Mutating a helical minibinder against a Pseudomonas dehydrogenase

The site on this dehydrogenase, from an unclassified Pseudomonas, mixes nonpolar side chains with glutamines, a tyrosine and exposed backbone. A binder must cover the greasy patches while giving the polar groups among them hydrogen-bond partners in place of water.

Target sequence, possibly one domain of the enzyme: MNMPTQLQAYAAAQALVDALDRRDTDTLQQGFCISDAVLEEVYQALDDSFDPGSRLSLAPVALAFAERGGQRRFIDLYQQNDQAVALDCVLFADGQPSETAVYLALHQVDGQWLAHYKYIGH

Starting binder, 74 residues: NEEEERRRVMRELKEELEKLADEFPDFDPEKHDEYKRLIMKQFEEGIKQGVSPEEAAKYLVEELKKIAEQAENQ

In silico complex, binder last:
Amino acid sequence: MNMPTQLQAYAAAQALVDALDRRDTDTLQQGFCISDAVLEEVYQALDDSFDPGSRLSLAPVALAFAERGGQRRFIDLYQQNDQAVALDCVLFADGQPSETAVYLALHQVDGQWLAHYKYIGH
Amino acid sequence: NEEEERRRVMRELKEELEKLADEFPDFDPEKHDEYKRLIMKQFEEGIKQGVSPEEAAKYLVEELKKIAEQAENQ
Repeated sequence: MNMPTQLQAYAAAQALVDALDRRDTDTLQQGFCISDAVLEEVYQALDDSFDPGSRLSLAPVALAFAERGGQRRFIDLYQQNDQAVALDCVLFADGQPSETAVYLALHQVDGQWLAHYKYIGH
Repeated sequence: NEEEERRRVMRELKEELEKLADEFPDFDPEKHDEYKRLIMKQFEEGIKQGVSPEEAAKYLVEELKKIAEQAENQ
């Protein structure tokens, strides 16, 4: 199994998180294959976690993957099994790390690394 | 001043990214442009969070080089 580079993983994750930030339903459903029912759950989780109008983002890429002296990395990229690459991403709100993370799987299609939503939580 | 240093490093970063395009002619130009836009945005975001301009630029160039090298070997 090939592993993405950090920038490849970041680009895939950013595409999904940007769509979450904009509440871009079409992109989330068409581009990331999130069903209507799951998307309702996603929007509820965002509403529960963040104030209205908060801008969601990832850590800047230069900081995202770095070890933090025993603290949780802002983005953790790892092989979950021989068929799955996982990406655990702390969500930033208005430029500050939050208690909430989005958990993604990465897949390669035609040389492109694409993110699939798994869940959102602690 | 720090703003002038940031602008100088930004110009140098853009130059390095263009050199990578020349060095790896098999790398898809459209994908190179997409990564370049991401890199420039992330350069500025890193500086807002206290990353030095030189370290951010070095990291970003090395990451794109890895991607371009993968494309050459495929």

All structures and binding outcomes here are computer predictions, with nothing measured. Each candidate carries mutations in the binder and is compared with the incumbent, the best design so far.

Candidate 1. Asn1Ser changes the binder's first residue, which has no steady contact with the target. The mutation is predicted to stabilize the complex, and this candidate becomes the incumbent. Serine makes no lasting contact either, so the interface does not explain the gain.

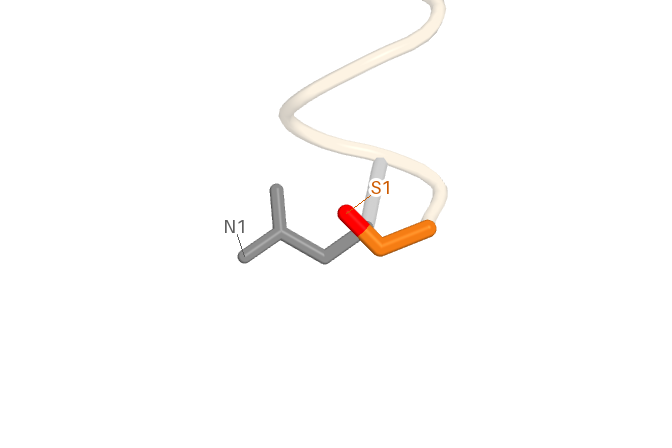
Asn1Ser, with no target residue near enough to draw; close-ups show old side chains in gray, new ones in orange and target residues in blue. The close-ups each come from a single predicted structure, whose polar contacts are dashed; the text counts only contacts that most of the models share.

Candidate 2. Lys31Leu, Gln49Tyr and Glu72Ala come together. Lys31 grazes target Gln112, Glu72 has no steady partner, and Gln49 rests on target Pro60 and Leu63 while hydrogen bonding to the backbone of Gly95. The set is predicted to destabilize the complex severely, leaving no reliable pose. Gln49 has the most contact to lose, but this candidate cannot separate the mutations.

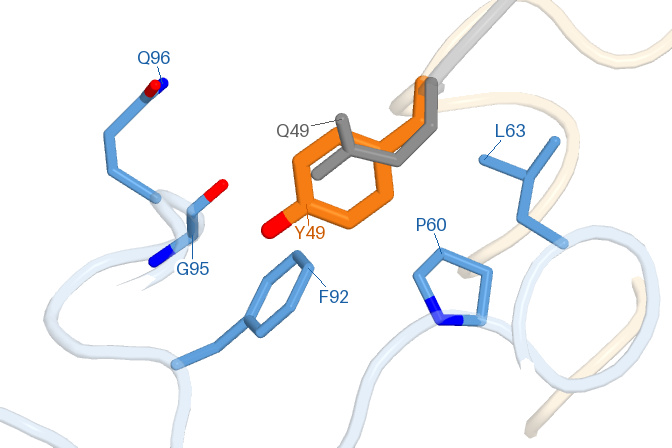
Gln49Tyr beside target Pro60, Leu63, Phe92 and Gly95.

Candidate 3. Leu38Ile alters a helix 2 residue lying against target Leu7, Tyr10 and Ala11, and Leu60Phe alters a helix 3 residue that only brushes target Val61. A large destabilization is predicted, with no dependable binding mode. Isoleucine branches closer to the backbone and may fit the patch poorly, or phenylalanine may crowd the binder's own helices.

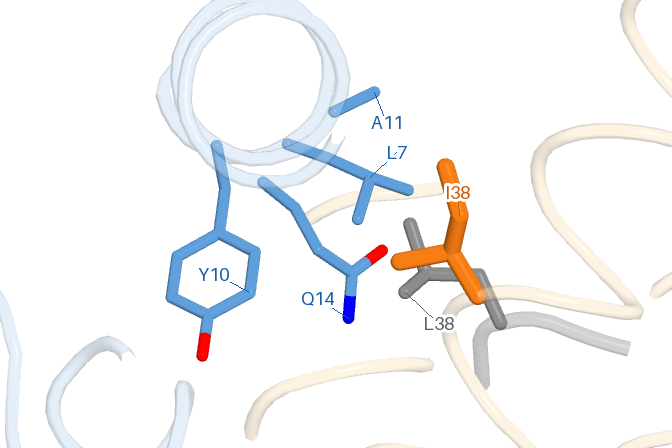
Leu38Ile near target Leu7, Tyr10, Ala11 and Gln14.

Candidate 4. Tyr59Asn is paired with Leu64Ile. Tyr59 hydrogen bonds to target Gln6 and covers Val61 and Ala62, while Leu64 has marginal contact with target Leu7. The pair is predicted to destabilize the complex greatly, and the binder's placement becomes uncertain. Asparagine probably lacks the reach and surface to span both target segments, though Leu64Ile may contribute.

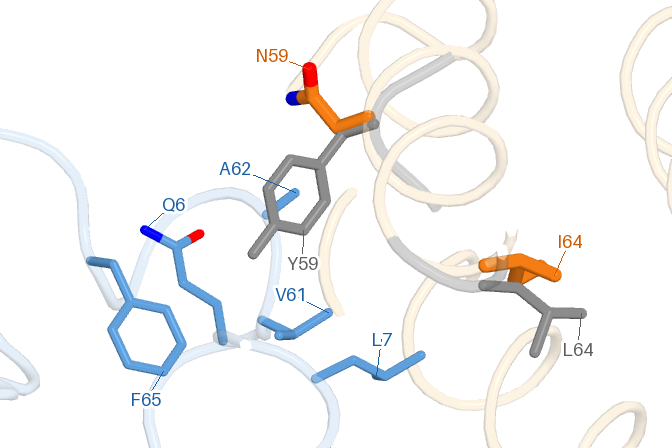
Tyr59Asn and Leu64Ile laid onto the incumbent's pose, near target Gln6, Leu7, Val61 and Ala62.

Candidate 5. The mutations are Glu45Lys, Ile67Glu and Gln70Leu. On the target, Glu45 touches Pro60, Ile67 sits against Thr5, Leu7 and Gln8, and Gln70 hydrogen bonds to Gln8. Together they are predicted to destabilize the complex sharply, and no trustworthy pose emerges. Placing a charge against a leucine and removing a hydrogen-bonding amide are both plausible costs.

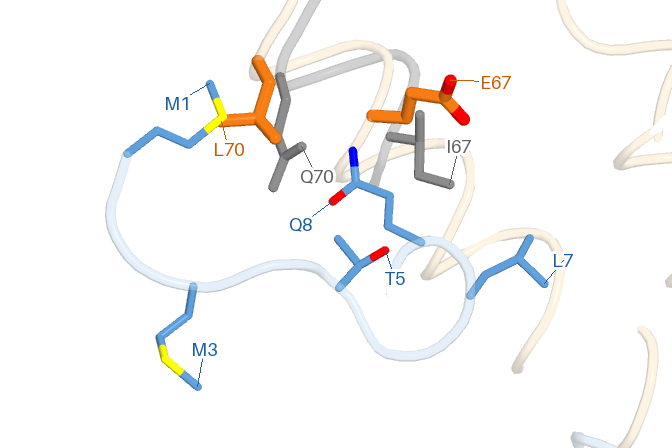
Ile67Glu and Gln70Leu on the incumbent's pose, beside target Thr5, Leu7 and Gln8.

Candidate 6. Gly46Lys adds a side chain where helix 2 just meets target Pro60. This mutation alone is predicted to destabilize the complex strongly, with no convincing docked arrangement. Glycine's light contact may conceal a steric role, allowing a close approach that lysine would block.

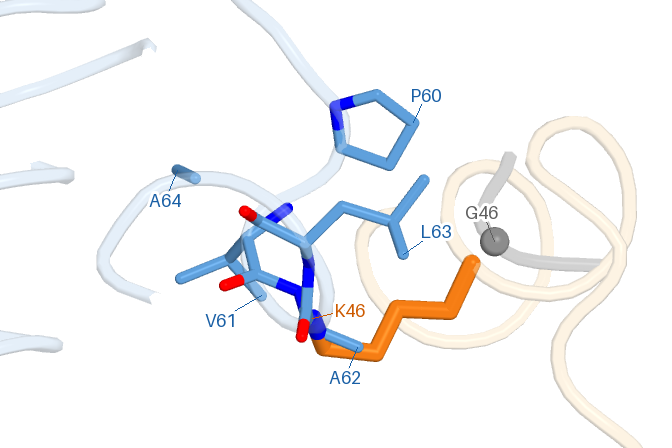
Gly46Lys superimposed on the incumbent's pose, near target Pro60, Val61, Ala62 and Leu63.

Candidate 7. Gln49Tyr is tested by itself, replacing the amide that contacts target Pro60, Leu63 and the Gly95 backbone. The prediction is a large destabilization, without a credible pose. The mutation is therefore sufficient to account for candidate 2. A rigid ring probably cannot both fit here and reproduce glutamine's backbone hydrogen bond.

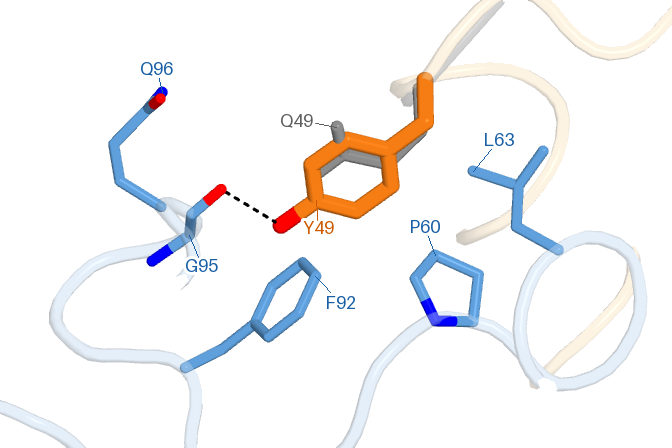
Gln49Tyr with target Pro60, Leu63, Phe92, Gly95 and Gln96.

Candidate 8. Glu63Asp shortens a helix 3 side chain that lies against target Gln6 and Leu7 and hydrogen bonds to their backbone. It is predicted to destabilize the complex heavily, and the pose is no longer well defined. Because the charge is unchanged, reach is the likely issue. Backbone NH groups at the start of a helix are good partners for a carboxylate, but aspartate may fall short of them.

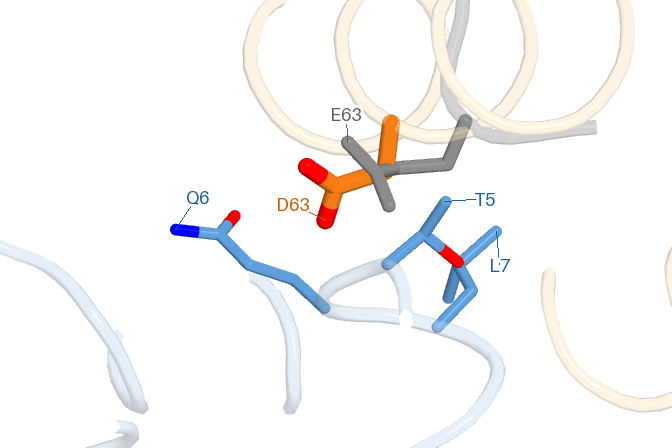
Glu63Asp next to target Thr5, Gln6 and Leu7.

Candidate 9. Val51Phe and Gln74Phe introduce aromatic rings. Val51, in a binder loop, nestles against target Ala62 and Leu63, whereas the terminal Gln74 has no steady contact. Major destabilization is predicted, and the binder finds no reliable position. Crowding at position 51 is the more direct explanation, although neither mutation is isolated.

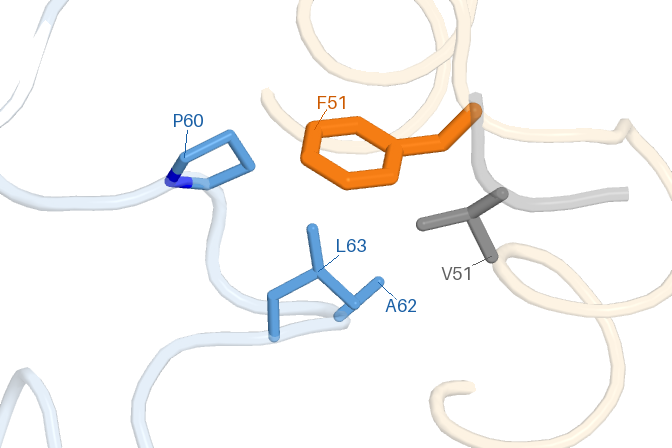
Val51Phe near target Pro60, Ala62 and Leu63.

Candidate 10. Glu45Ala and Ile47Val trim side chains in helix 2. Glu45 lies on target Pro60, and Ile47 has no persistent target contact. The pair is predicted to stabilize the complex and is carried into the new incumbent. Ala45 keeps the Pro60 contact, while Val47 stays off the interface. A methyl group may cover proline without the cost of drawing a charge out of water, but the gain belongs to the pair.

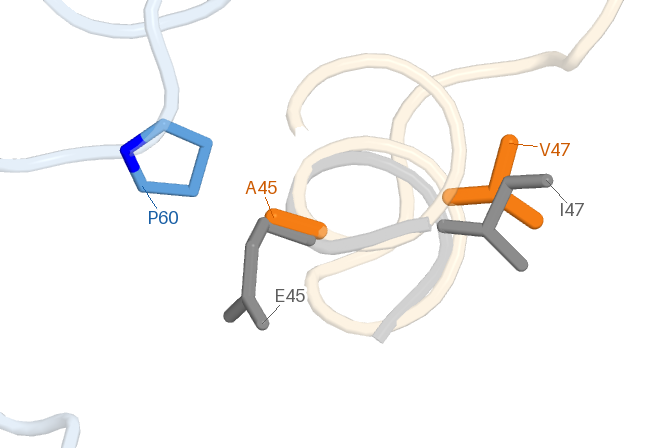
Glu45Ala and Ile47Val, with target Pro60.

Candidate 11. Gln70Glu turns the amide that hydrogen bonds to target Gln8 into a carboxylate. The mutation is predicted to destabilize the complex drastically, leaving the binding mode unresolved. The side chains are nearly the same shape, so the likely cause is the added charge or the loss of a hydrogen-bond donor.

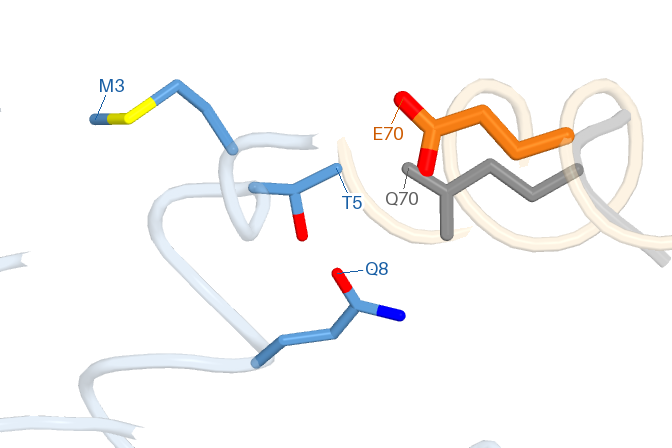
Gln70Glu near target Met3, Thr5 and Gln8.

Candidate 12. Gln49Tyr returns on the current incumbent, where Gln49 contacts target Pro60 and the Gly95 backbone but no longer rests on Leu63. Again it is predicted to destabilize the complex severely, with no settled pose. The smaller side chain at nearby binder position 45 apparently does nothing to accommodate the ring.

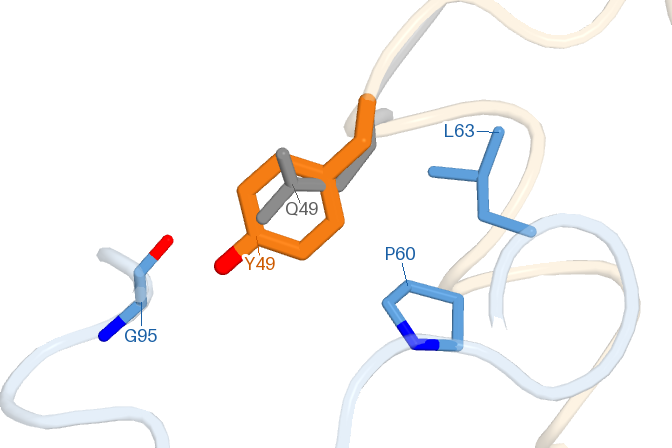
Gln49Tyr laid onto the incumbent's pose, beside target Pro60, Leu63 and Gly95.

Candidate 13. Tyr59Trp, Glu63Pro and Gln70Glu all fall in helix 3. Tyr59 bridges target Gln6, Val61 and Ala62, Glu63 binds the backbone of target Gln6 and Leu7, and Gln70 pairs with target Gln8. The predicted destabilization is large, and no pose is dependable. Gln70Glu already has this effect alone, and proline would remove the carboxylate and probably kink the helix, so little is learned about tryptophan.

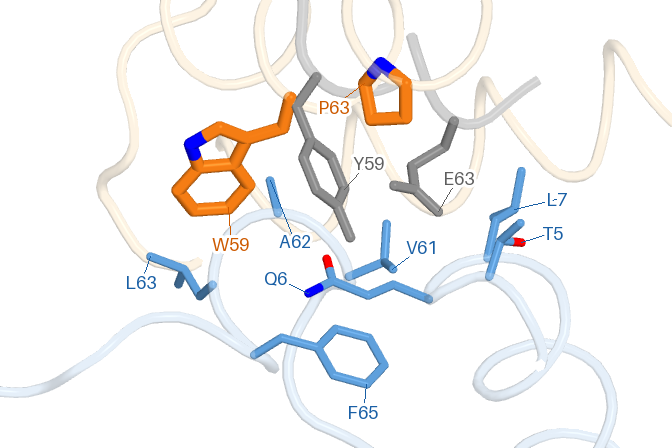
Tyr59Trp and Glu63Pro on the incumbent's pose, near target Gln6, Leu7, Val61 and Ala62.

Candidate 14. Tyr35Arg, Leu38Tyr and Gln70Asn change residues facing the target's first helix. Tyr35 covers target Leu7, Leu38 meets Leu7, Tyr10 and Ala11, and Gln70 bonds to Gln8. This combination is predicted to destabilize the complex greatly and yields no credible placement. Charge beside the leucine, extra bulk at position 38 and a shorter amide could each be responsible.

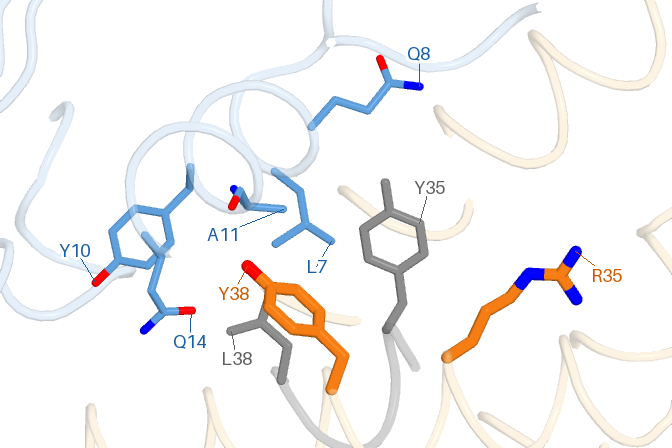
Leu38Tyr and Tyr35Arg facing target Leu7, Gln8, Tyr10 and Ala11.

Candidate 15. Glu30Lys, Lys41Glu and Ala57Lys alter charges at positions with no steady target contact. They are predicted to stabilize the complex, and all three pass into the new incumbent. Glu41 now hydrogen bonds to target Gln14, the new lysines remain off the interface, and a hydrogen bond from binder Lys31 to target Gln112 is lost. A carboxylate is a good acceptor for glutamine's amide, so the new bond may explain the gain, though Lys41Glu is not tested alone.

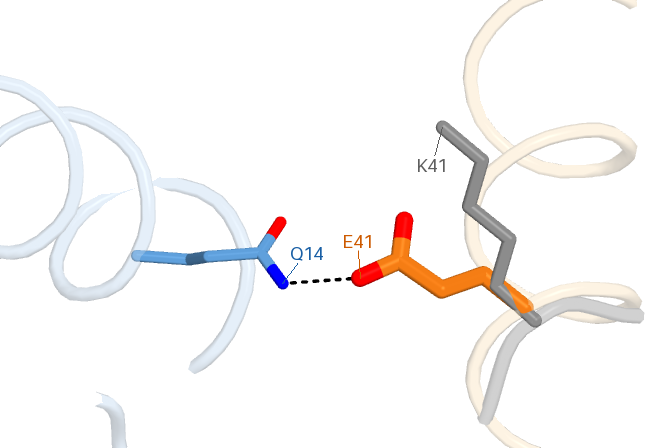
Lys41Glu beside target Gln14.

Candidate 16. Ile39Tyr, Gln49His and Val51Ile are combined. On the target, Ile39 touches Leu7, Gln49 engages Pro60 and the Gly95 backbone, and Val51 meets Ala62 and Leu63. A steep loss of complex stability is predicted, with the pose left in doubt. Histidine may share tyrosine's difficulty at position 49, and the other mutations add bulk where space may be limited.

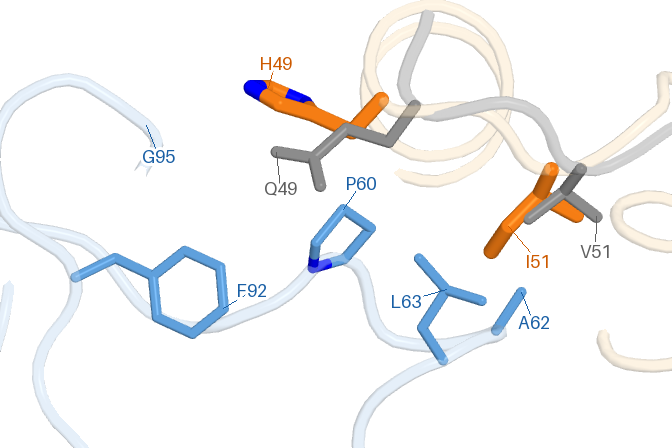
Gln49His and Val51Ile superimposed on the incumbent's pose, near target Pro60, Ala62, Leu63 and Gly95.

Candidate 17. Glu41Asn replaces the partner of target Gln14, and Ile67Met replaces the residue seated against target Thr5, Leu7 and Gln8. The pair is predicted to destabilize the complex strongly, giving no reliable pose. Asparagine may not reach Gln14, but earlier incumbents dock without that bond. Suspicion therefore falls somewhat more on methionine, which is longer and more flexible than isoleucine.

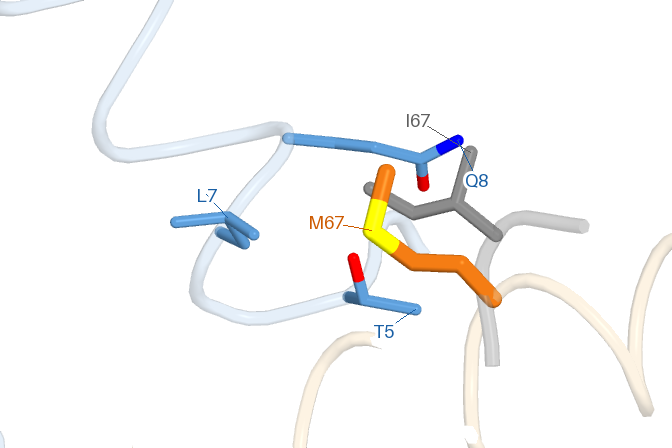
Ile67Met near target Thr5, Leu7 and Gln8.

Candidate 18. Leu38Val, Tyr59Thr and Ile67Glu affect the middle of the interface. Leu38 and Ile67 flank target Leu7, and Tyr59 links target Gln6 with Val61 and Ala62. Severe destabilization is predicted, and no convincing complex is modelled. Valine and threonine probably leave gaps, while glutamate brings charge to a nonpolar contact; their separate costs are unknown.

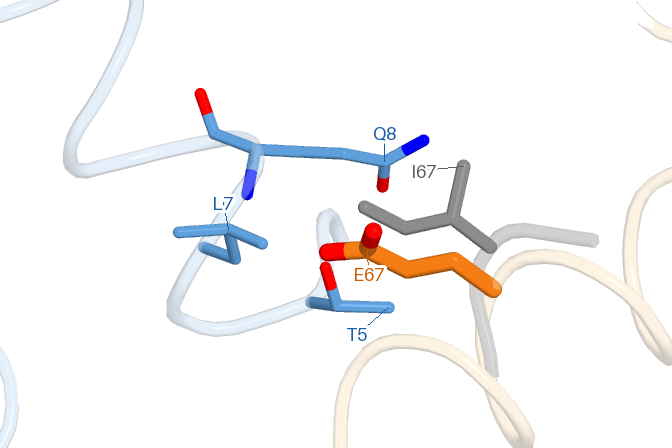
Ile67Glu laid onto the incumbent's pose, beside target Thr5, Leu7 and Gln8.

Candidate 19. Gln42Asp, Ala45Gly and Gln49Ala shorten side chains along helix 2. Gln42 lies against target Tyr10 and Val61, hydrogen bonding to the tyrosine and to the valine's backbone. Ala45 and Gln49 touch target Pro60, and Gln49 also bonds to the Gly95 backbone. The set is predicted to destabilize the complex sharply, with no well-defined pose. Losing the amides probably breaks their hydrogen bonds, and glycine removes the methyl contact and may loosen the helix.

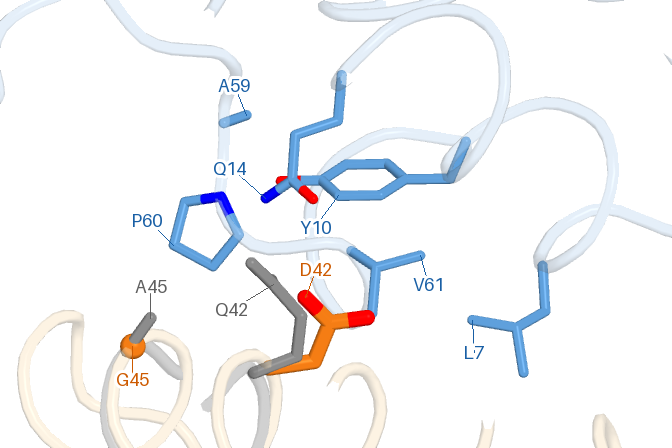
Gln42Asp and Ala45Gly on the incumbent's pose, near target Tyr10, Pro60 and Val61.

The best design overall is candidate 15, which carries Asn1Ser, Glu30Lys, Lys41Glu, Glu45Ala, Ile47Val and Ala57Lys. Its complex is predicted to be far more stable than the starting one, and its interface is modelled with confidence. It keeps most of the original contacts, adds the bond to target Gln14, and also rests binder Lys66 against target Thr5.

Final sequence: SEEEERRRVMRELKEELEKLADEFPDFDPKKHDEYKRLIMEQFEAGVKQGVSPEEAKKYLVEELKKIAEQAENQ

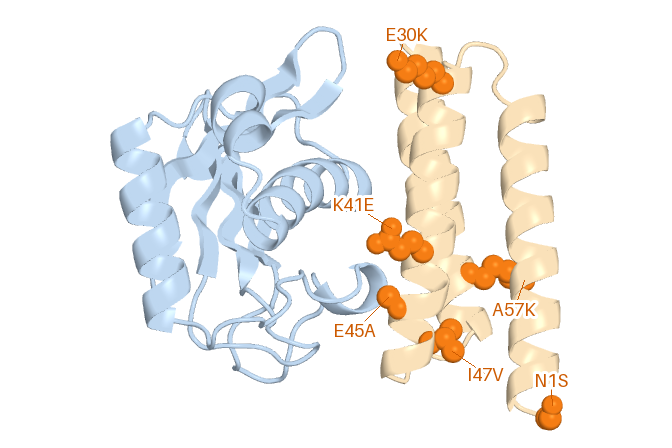
The whole final complex, with the target in pale blue, the binder in pale orange and side chains that differ from the start as orange spheres.

For this target, the predictions favor close nonpolar packing held in place by polar side chains of suitable length. Binder Tyr35, Leu38, Ile39 and Ile67 surround target Leu7, while binder Tyr59 and Val51 cover the target segment from Val61 to Leu63. Binder Gln42 links target Tyr10 to the Val61 backbone. These residues are best retained, although they are changed only in combinations, so their individual importance is inferred.

Single mutations give the firmest guidance. The predictions favor glycine at binder position 46 beside target Pro60, glutamine at 49 for the target's Gly95 backbone, full-length glutamate at 63 for the backbone of target Gln6 and Leu7, and neutral glutamine at 70 for target Gln8. With less certainty, they favor alanine at 45 against target Pro60 and glutamate at 41 opposite target Gln14. They disfavor added bulk around target Pro60, shortened hydrogen-bonding side chains and new charge beside target Leu7 or Gln8. Every predicted gain leaves the central contacts intact and comes from the rim of the interface or beyond it.